# Dressing one face of a bacterial receiver domain

The surface at stake is a shallow patch on a response regulator receiver domain from Pontibacter, a bacterium. One helix supplies much of it, with a proline, an arginine, a leucine, an alanine and a threonine in reach. Beside the helix lie strand residues, some greasy and some polar, and a second helix closes the far side. Receiver domains of this kind typically pass on signals in bacteria through phosphorylation of an aspartate.

The binder is a 63-residue miniprotein that covers the patch mostly with its strands. Nobody has measured binding for any design here: the structures and the outcomes alike are computed predictions.

Target: MNKLTNILLVDDDPIANYVNKTLLEKIDGVEQVTTAPNGKVALQLLEQQTSPNNTPDLILLDINMPVMNGIEFMQAYKELAIEGKETIKVIILTTSNHPRDLACFTDLPIAGFLNKPLTSGKISGLLDEHFPA

Starting binder: NPHTMYRLLMRFRKRRGDKLFRIELWHDSEGKYQVIVMDLATGFFKLTRFDTLRQALDYIEAQ

In the starting model, the binder's Phe45, on its fourth strand, lies among the target's Thr94, Asn97, Leu102 and Phe113, and its backbone hydrogen-bonds to the backbone of Phe113. Binder residues Tyr6 and Trp26 cover the start of the helix, around His98 and Pro99. Each step below replaced one or two binder residues in the working design, the best version so far.

## Phenylalanine 45 to tryptophan, with leucine 47 to alanine

Both residues sit on the fourth strand. Phe45 filled the pocket just described, while Leu47 rested against the target's Pro99, Leu102 and Thr106.

The double variant was predicted to bind less strongly than the working design, so it was set aside. The model placed neither new side chain reliably. Tryptophan is bulkier than phenylalanine and alanine much smaller than leucine, so a poorer fit at either position is plausible, but the pair cannot be separated.

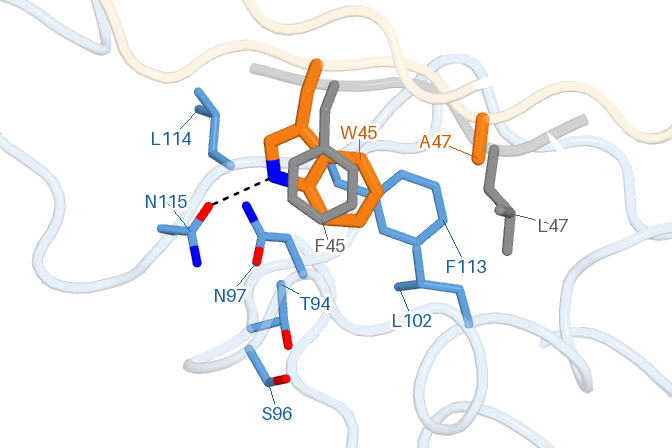
Phenylalanine 45 to tryptophan and leucine 47 to alanine, old side chains in gray and new ones in orange, near the target's Thr94, Asn97, Leu102 and Phe113 in blue. Dashes in these pictures mark polar contacts in a single prediction; a bond that most other predictions lack is treated as absent in the text.

## Tyrosine 6 to isoleucine, with glycine 43 to valine

Tyr6, on the first strand, lay against the target's His98, Pro99 and Arg100. Gly43, at the start of the fourth strand, made only slight contact with Phe113, Leu114 and Asn115.

With both replacements in place, predicted binding to the target was worse, and the working design stood. Neither new residue had a trustworthy position. Isoleucine lacks tyrosine's aromatic ring and hydroxyl, which may have cost something, though valine 43 could equally share the blame.

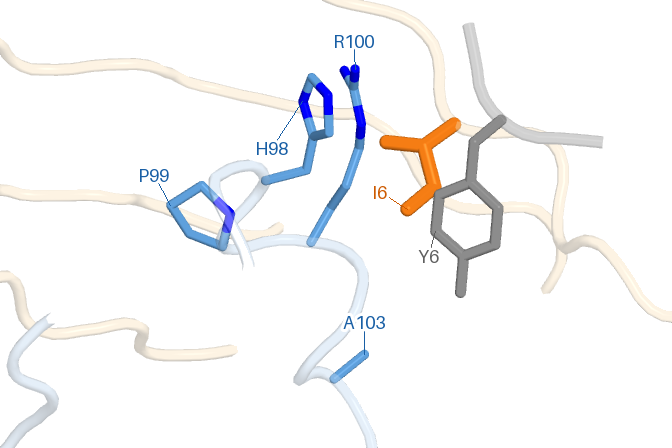
Tyrosine 6 to isoleucine beside the target's His98, Pro99, Arg100 and Ala103.

## Phenylalanine 44 to arginine

Phe44, next to Phe45 on the fourth strand, touched the target's Ile91, Ala111, Gly112 and His130.

Making this replacement would probably compromise binding, according to the prediction, and it was not kept. No dependable contacts could be read for the arginine. A likely reason is that a charged side chain gives up the nonpolar contact that phenylalanine offered Ile91 and Ala111.

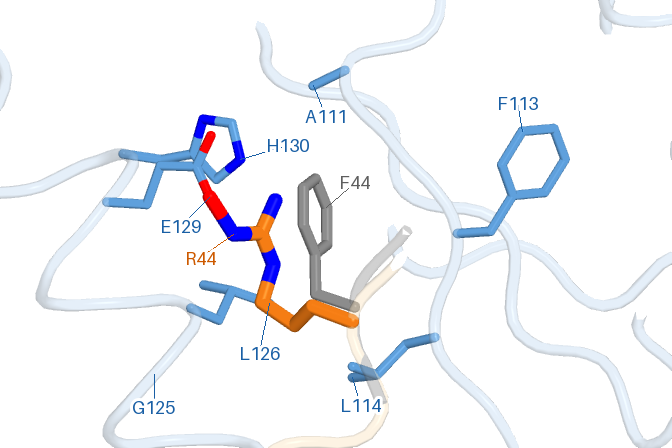
Phenylalanine 44 to arginine, near the target's Ala111, Glu129 and His130.

## Tryptophan 26 to lysine, with glutamine 34 to glutamate

Trp26, on the second strand, covered the target's His98 and Pro99. Gln34, on the third, only grazed Pro99 and Ala103.

Put simply, the two changes together were predicted to make the binder hold the target less tightly, and they were dropped. Neither new side chain was placed with confidence. Losing a large aromatic surface over proline may well have hurt, but glutamate 34 changed at the same time, so the cause stays open.

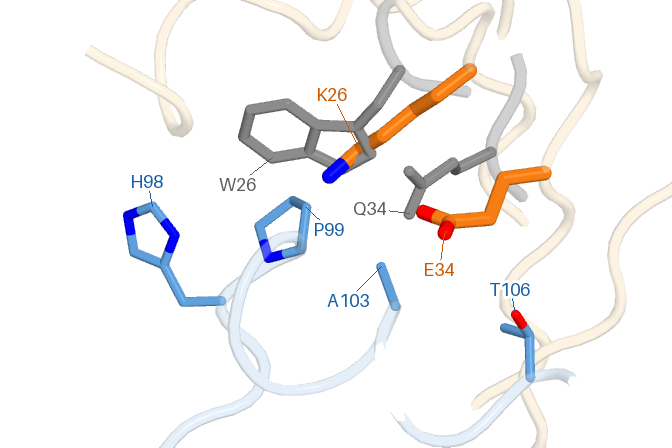
Tryptophan 26 to lysine and glutamine 34 to glutamate, by the target's His98, Pro99, Ala103 and Thr106.

## Arginine 49 to lysine

Arg49, further along the fourth strand, rested on the target's Thr106.

Introduced into this binder, lysine 49 was a predicted improvement for binding, and it joined the working design. Lys49 kept the contact with Thr106 and added a salt bridge to the target's Asp107. Elsewhere, Leu47 picked up Ala103 while Ile36 lost its firm contact with Pro99. Both arginine and lysine are positively charged, so the gain probably reflects how well lysine's particular shape meets Asp107, not a change in charge.

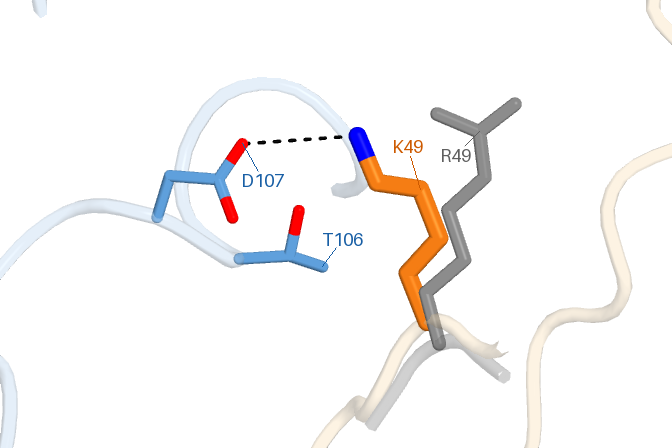
Arginine 49 to lysine, with the target's Thr106 and Asp107.

## Isoleucine 36 to leucine, with phenylalanine 45 to isoleucine

Ile36, on the third strand, now had only slight contact with the target's Asn97 and Pro99. Phe45 still held its place among Thr94, Asn97, Leu102 and Phe113, backbone hydrogen bond included.

This double variant was predicted to bind more weakly than the working design, which stayed as it was. The new side chains could not be placed reliably. Isoleucine is greasy but has no aromatic ring, so position 45 may need more than hydrophobicity, although leucine 36 came along too.

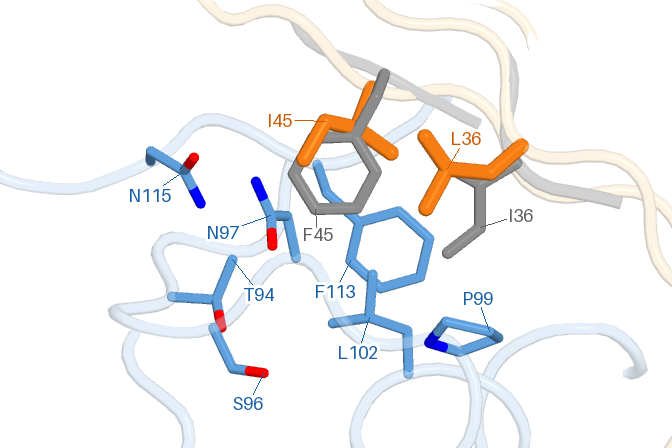
Isoleucine 36 to leucine and phenylalanine 45 to isoleucine, near the target's Asn97, Pro99, Leu102 and Phe113.

## Phenylalanine 45 to glutamine

Here position 45 changed alone, with the same contacts at risk: Thr94, Asn97, Leu102 and Phe113 on the target.

Under this replacement, predicted binding was far worse, and phenylalanine stayed. The model offered no reliable position for the glutamine. The probable reason is polarity: glutamine cannot replace the aromatic, nonpolar surface that phenylalanine set against Leu102 and Phe113.

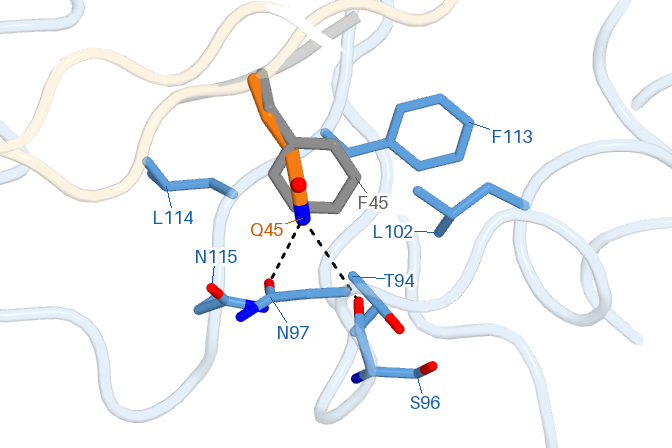
Phenylalanine 45 to glutamine, near the target's Thr94, Asn97, Leu102 and Phe113.

## Threonine 42 to glutamine

Thr42, in the loop leading into the fourth strand, sat against the target's Gly125.

The longer side chain would probably weaken binding, by the prediction, so threonine was retained. Glutamine's contacts were too uncertain to interpret. It is larger than threonine, and may simply have been too big for the space beside Gly125.

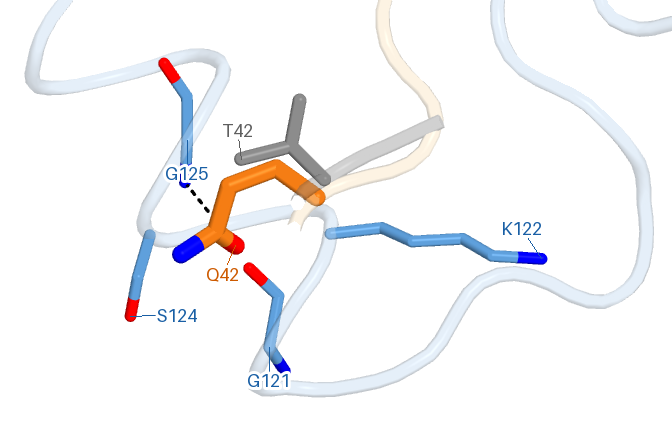
Threonine 42 to glutamine, with the target's Gly121, Lys122, Ser124 and Gly125.

## Methionine 38 to glutamine, with phenylalanine 44 to leucine

Met38, on the third strand, rested on the target's Asn97. Phe44 touched Ile91, Gly112 and His130.

Together, the two replacements were predicted to make the binder grip the target more tightly, and both were carried forward. Gln38 formed a hydrogen bond with Asn115, and Leu44 moved its contacts to Leu114 and Glu129. A polar side chain suits a polar neighbour such as Asn115, and leucine keeps position 44 nonpolar, but how much each contributed is unknown.

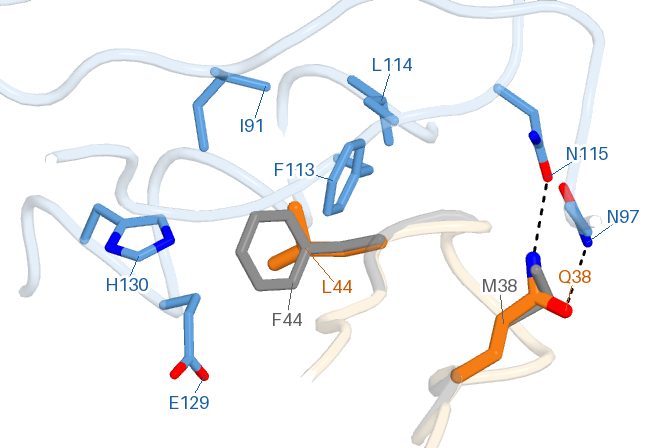
Methionine 38 to glutamine and phenylalanine 44 to leucine, near the target's Asn97, Leu114, Asn115 and Glu129.

## Tryptophan 26 to phenylalanine

Trp26 still covered His98 and Pro99 on the target. This replacement swapped one aromatic residue for a smaller one.

It was a predicted setback for binding, and tryptophan remained. Phe26 touched the same two target residues, so the list of contacts does not explain the loss. Phenylalanine's smaller surface is one possible reason.

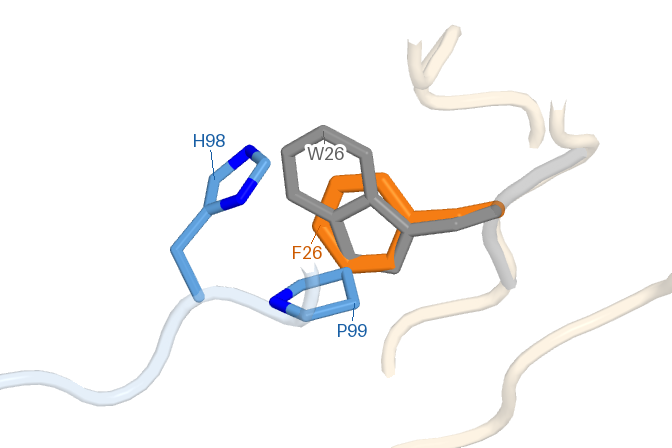
Tryptophan 26 to phenylalanine, over the target's His98 and Pro99.

## Phenylalanine 45 to lysine

By now Phe45 also touched the target's Asn115, along with Thr94, Asn97, Leu102 and Phe113, and kept its backbone hydrogen bond to Phe113.

The lysine variant was predicted to bind far more weakly than the working design and was rejected. Its side chain had no dependable placement. A positive charge is probably a poor match for surroundings that include Leu102 and Phe113.

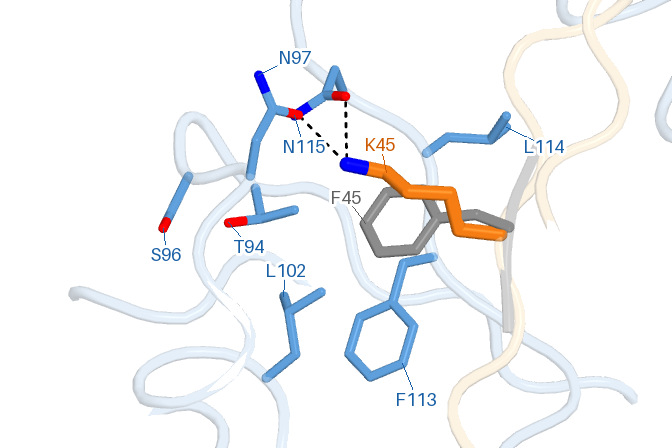
Phenylalanine 45 to lysine, near the target's Thr94, Leu102, Phe113 and Asn115.

## Phenylalanine 45 to glutamate

The same residue, with the same contacts, was next exchanged for one of negative charge.

With glutamate at 45, predicted binding was again far worse, and phenylalanine stayed. Once more, the new contacts could not be trusted. Since both charges fared badly here, the problem is more likely the loss of aromatic, nonpolar contact than the sign of the charge.

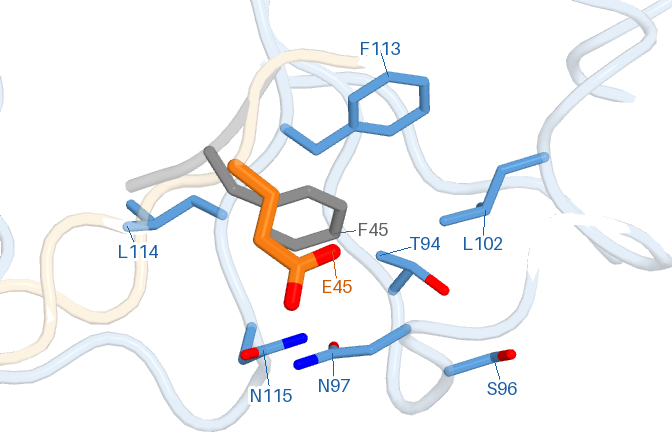
Phenylalanine 45 to glutamate, the variant laid onto the earlier design's pose, near the target's Asn97, Leu102 and Phe113.

## Glutamine 34 to tyrosine

Gln34, on the third strand, rested on the target's Pro99.

This replacement would probably improve binding by a large margin, the prediction said, and tyrosine entered the working design. Tyr34 lay against Ala103 and Thr106, and the binder's Ile36 regained contact with Pro99. Tyrosine's larger aromatic side chain likely covers more of the helix than glutamine could.

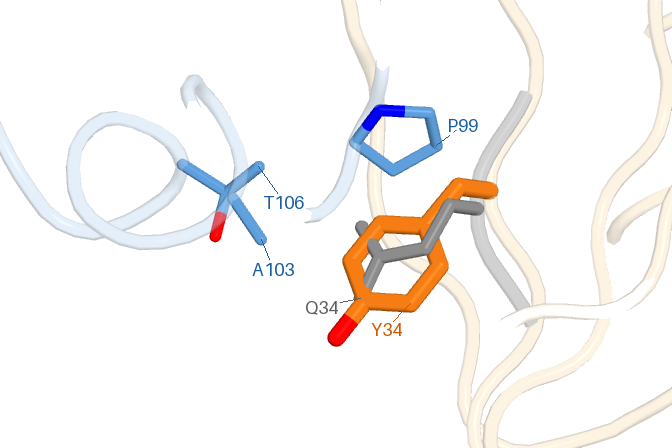
Glutamine 34 to tyrosine, with the target's Pro99, Ala103 and Thr106.

## Isoleucine 36 to valine, with leucine 47 to methionine

Ile36 touched Pro99, and Leu47 touched Leu102, Thr106 and Phe113, all on the target.

Put plainly, the pair was predicted to leave the binder holding the target about as well as before, so the working design was not changed. Val36 kept only a faint contact with Asn97. Met47 reached Pro99, Leu102 and Thr106 but no longer Phe113. All four side chains are nonpolar, and small losses and gains may have cancelled out.

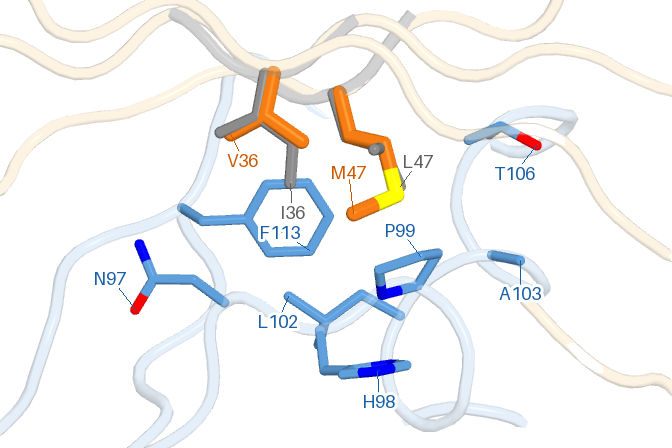
Isoleucine 36 to valine and leucine 47 to methionine, near the target's Asn97, Pro99, Leu102 and Thr106.

## Glycine 43 to aspartate, with lysine 46 to glutamine

Gly43 had slight contact with the target's Phe113, Leu114 and Asn115. Lys46, on the same strand, had equally slight contact with Ala111, Phe113 and Glu129.

Introduced together, these were a predicted improvement for binding, and both were kept. Asp43 formed a salt bridge with Lys122 and touched Asn115, with a backbone-to-backbone hydrogen bond there as well. The side chain of Gln46 hydrogen-bonded to the backbone of Ala111. Opposite charges at 43 and Lys122 offer a sensible explanation, though glutamine 46 may have helped too.

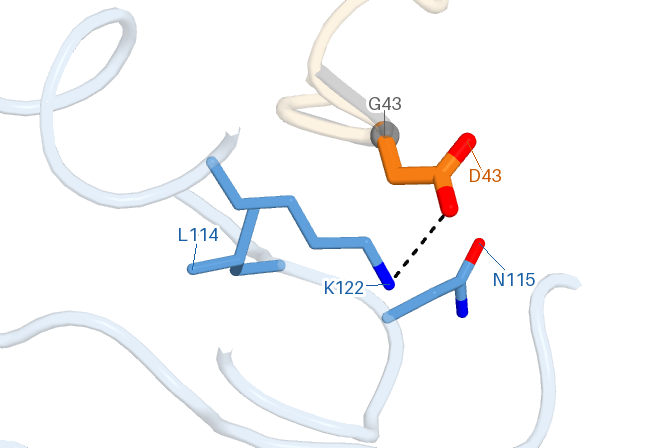
Glycine 43 to aspartate, with the target's Leu114, Asn115 and Lys122.

## Tyrosine 6 to isoleucine, alone

Tyr6 now touched Ala103 as well as His98, Pro99 and Arg100 on the target.

The single replacement was predicted to bind far more weakly than the working design, and tyrosine stayed. Ile6 kept Pro99 and Arg100 but lost His98 and Ala103, while the binder's Tyr34 gained Pro99. Isoleucine's lack of an aromatic ring and hydroxyl probably matters here.

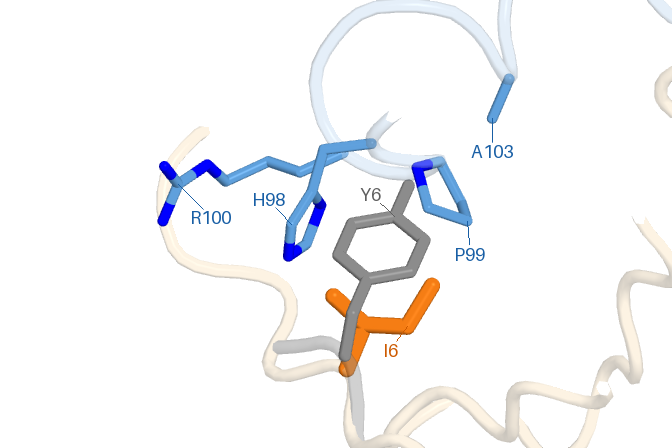
Tyrosine 6 to isoleucine, beside the target's His98, Pro99, Arg100 and Ala103.

## The design that emerged

The best design carries lysine 49, glutamine 38, leucine 44, tyrosine 34, aspartate 43 and glutamine 46, and is predicted to bind far more strongly than the starting binder.

Final binder: NPHTMYRLLMRFRKRRGDKLFRIELWHDSEGKYYVIVQDLATDLFQLTKFDTLRQALDYIEAQ

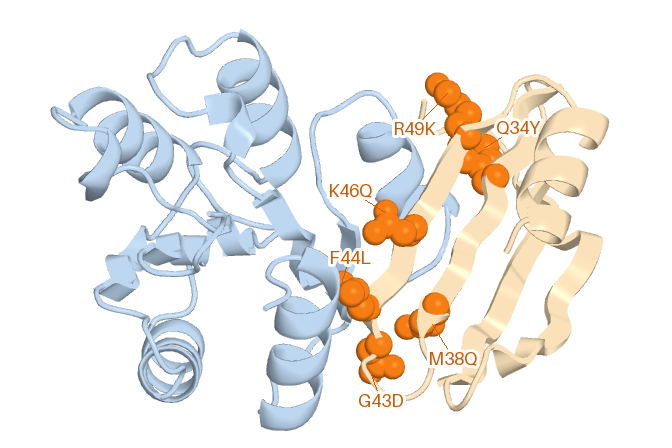
The whole final complex, target in pale blue and binder in pale orange, with the side chains that differ from the start as orange spheres.

## What this target wants from a binder

The predictions favor an aromatic anchor at binder position 45, set among Thr94, Asn97, Leu102 and Phe113. Phenylalanine outdid every alternative tried. Glutamine, lysine and glutamate each cost a great deal alone; tryptophan and isoleucine also lost, but only alongside second changes.

Over the helix, they favor tyrosine at 6, tryptophan at 26 and tyrosine at 34, near His98, Pro99, Ala103 and Thr106. Shrinking tryptophan 26 to phenylalanine was enough to lose ground. Positions 36 and 47 seem to tolerate modest nonpolar swaps, judging from one paired test.

Around the edges, the predictions favor matched polarity: lysine at 49 facing Asp107 and, with less certainty because they arrived in pairs, aspartate at 43 facing Lys122, glutamine at 38 near Asn97 and Asn115, and glutamine at 46 by Ala111. Position 44 appears to want a nonpolar side chain, leucine in the best design, and not arginine. Threonine at 42 is better left small beside Gly125.

What to avoid, then, is polar or charged residues in the pocket around Phe113, and the loss of aromatic surface over the helix. Charge looks useful where an opposite charge on the target waits to meet it.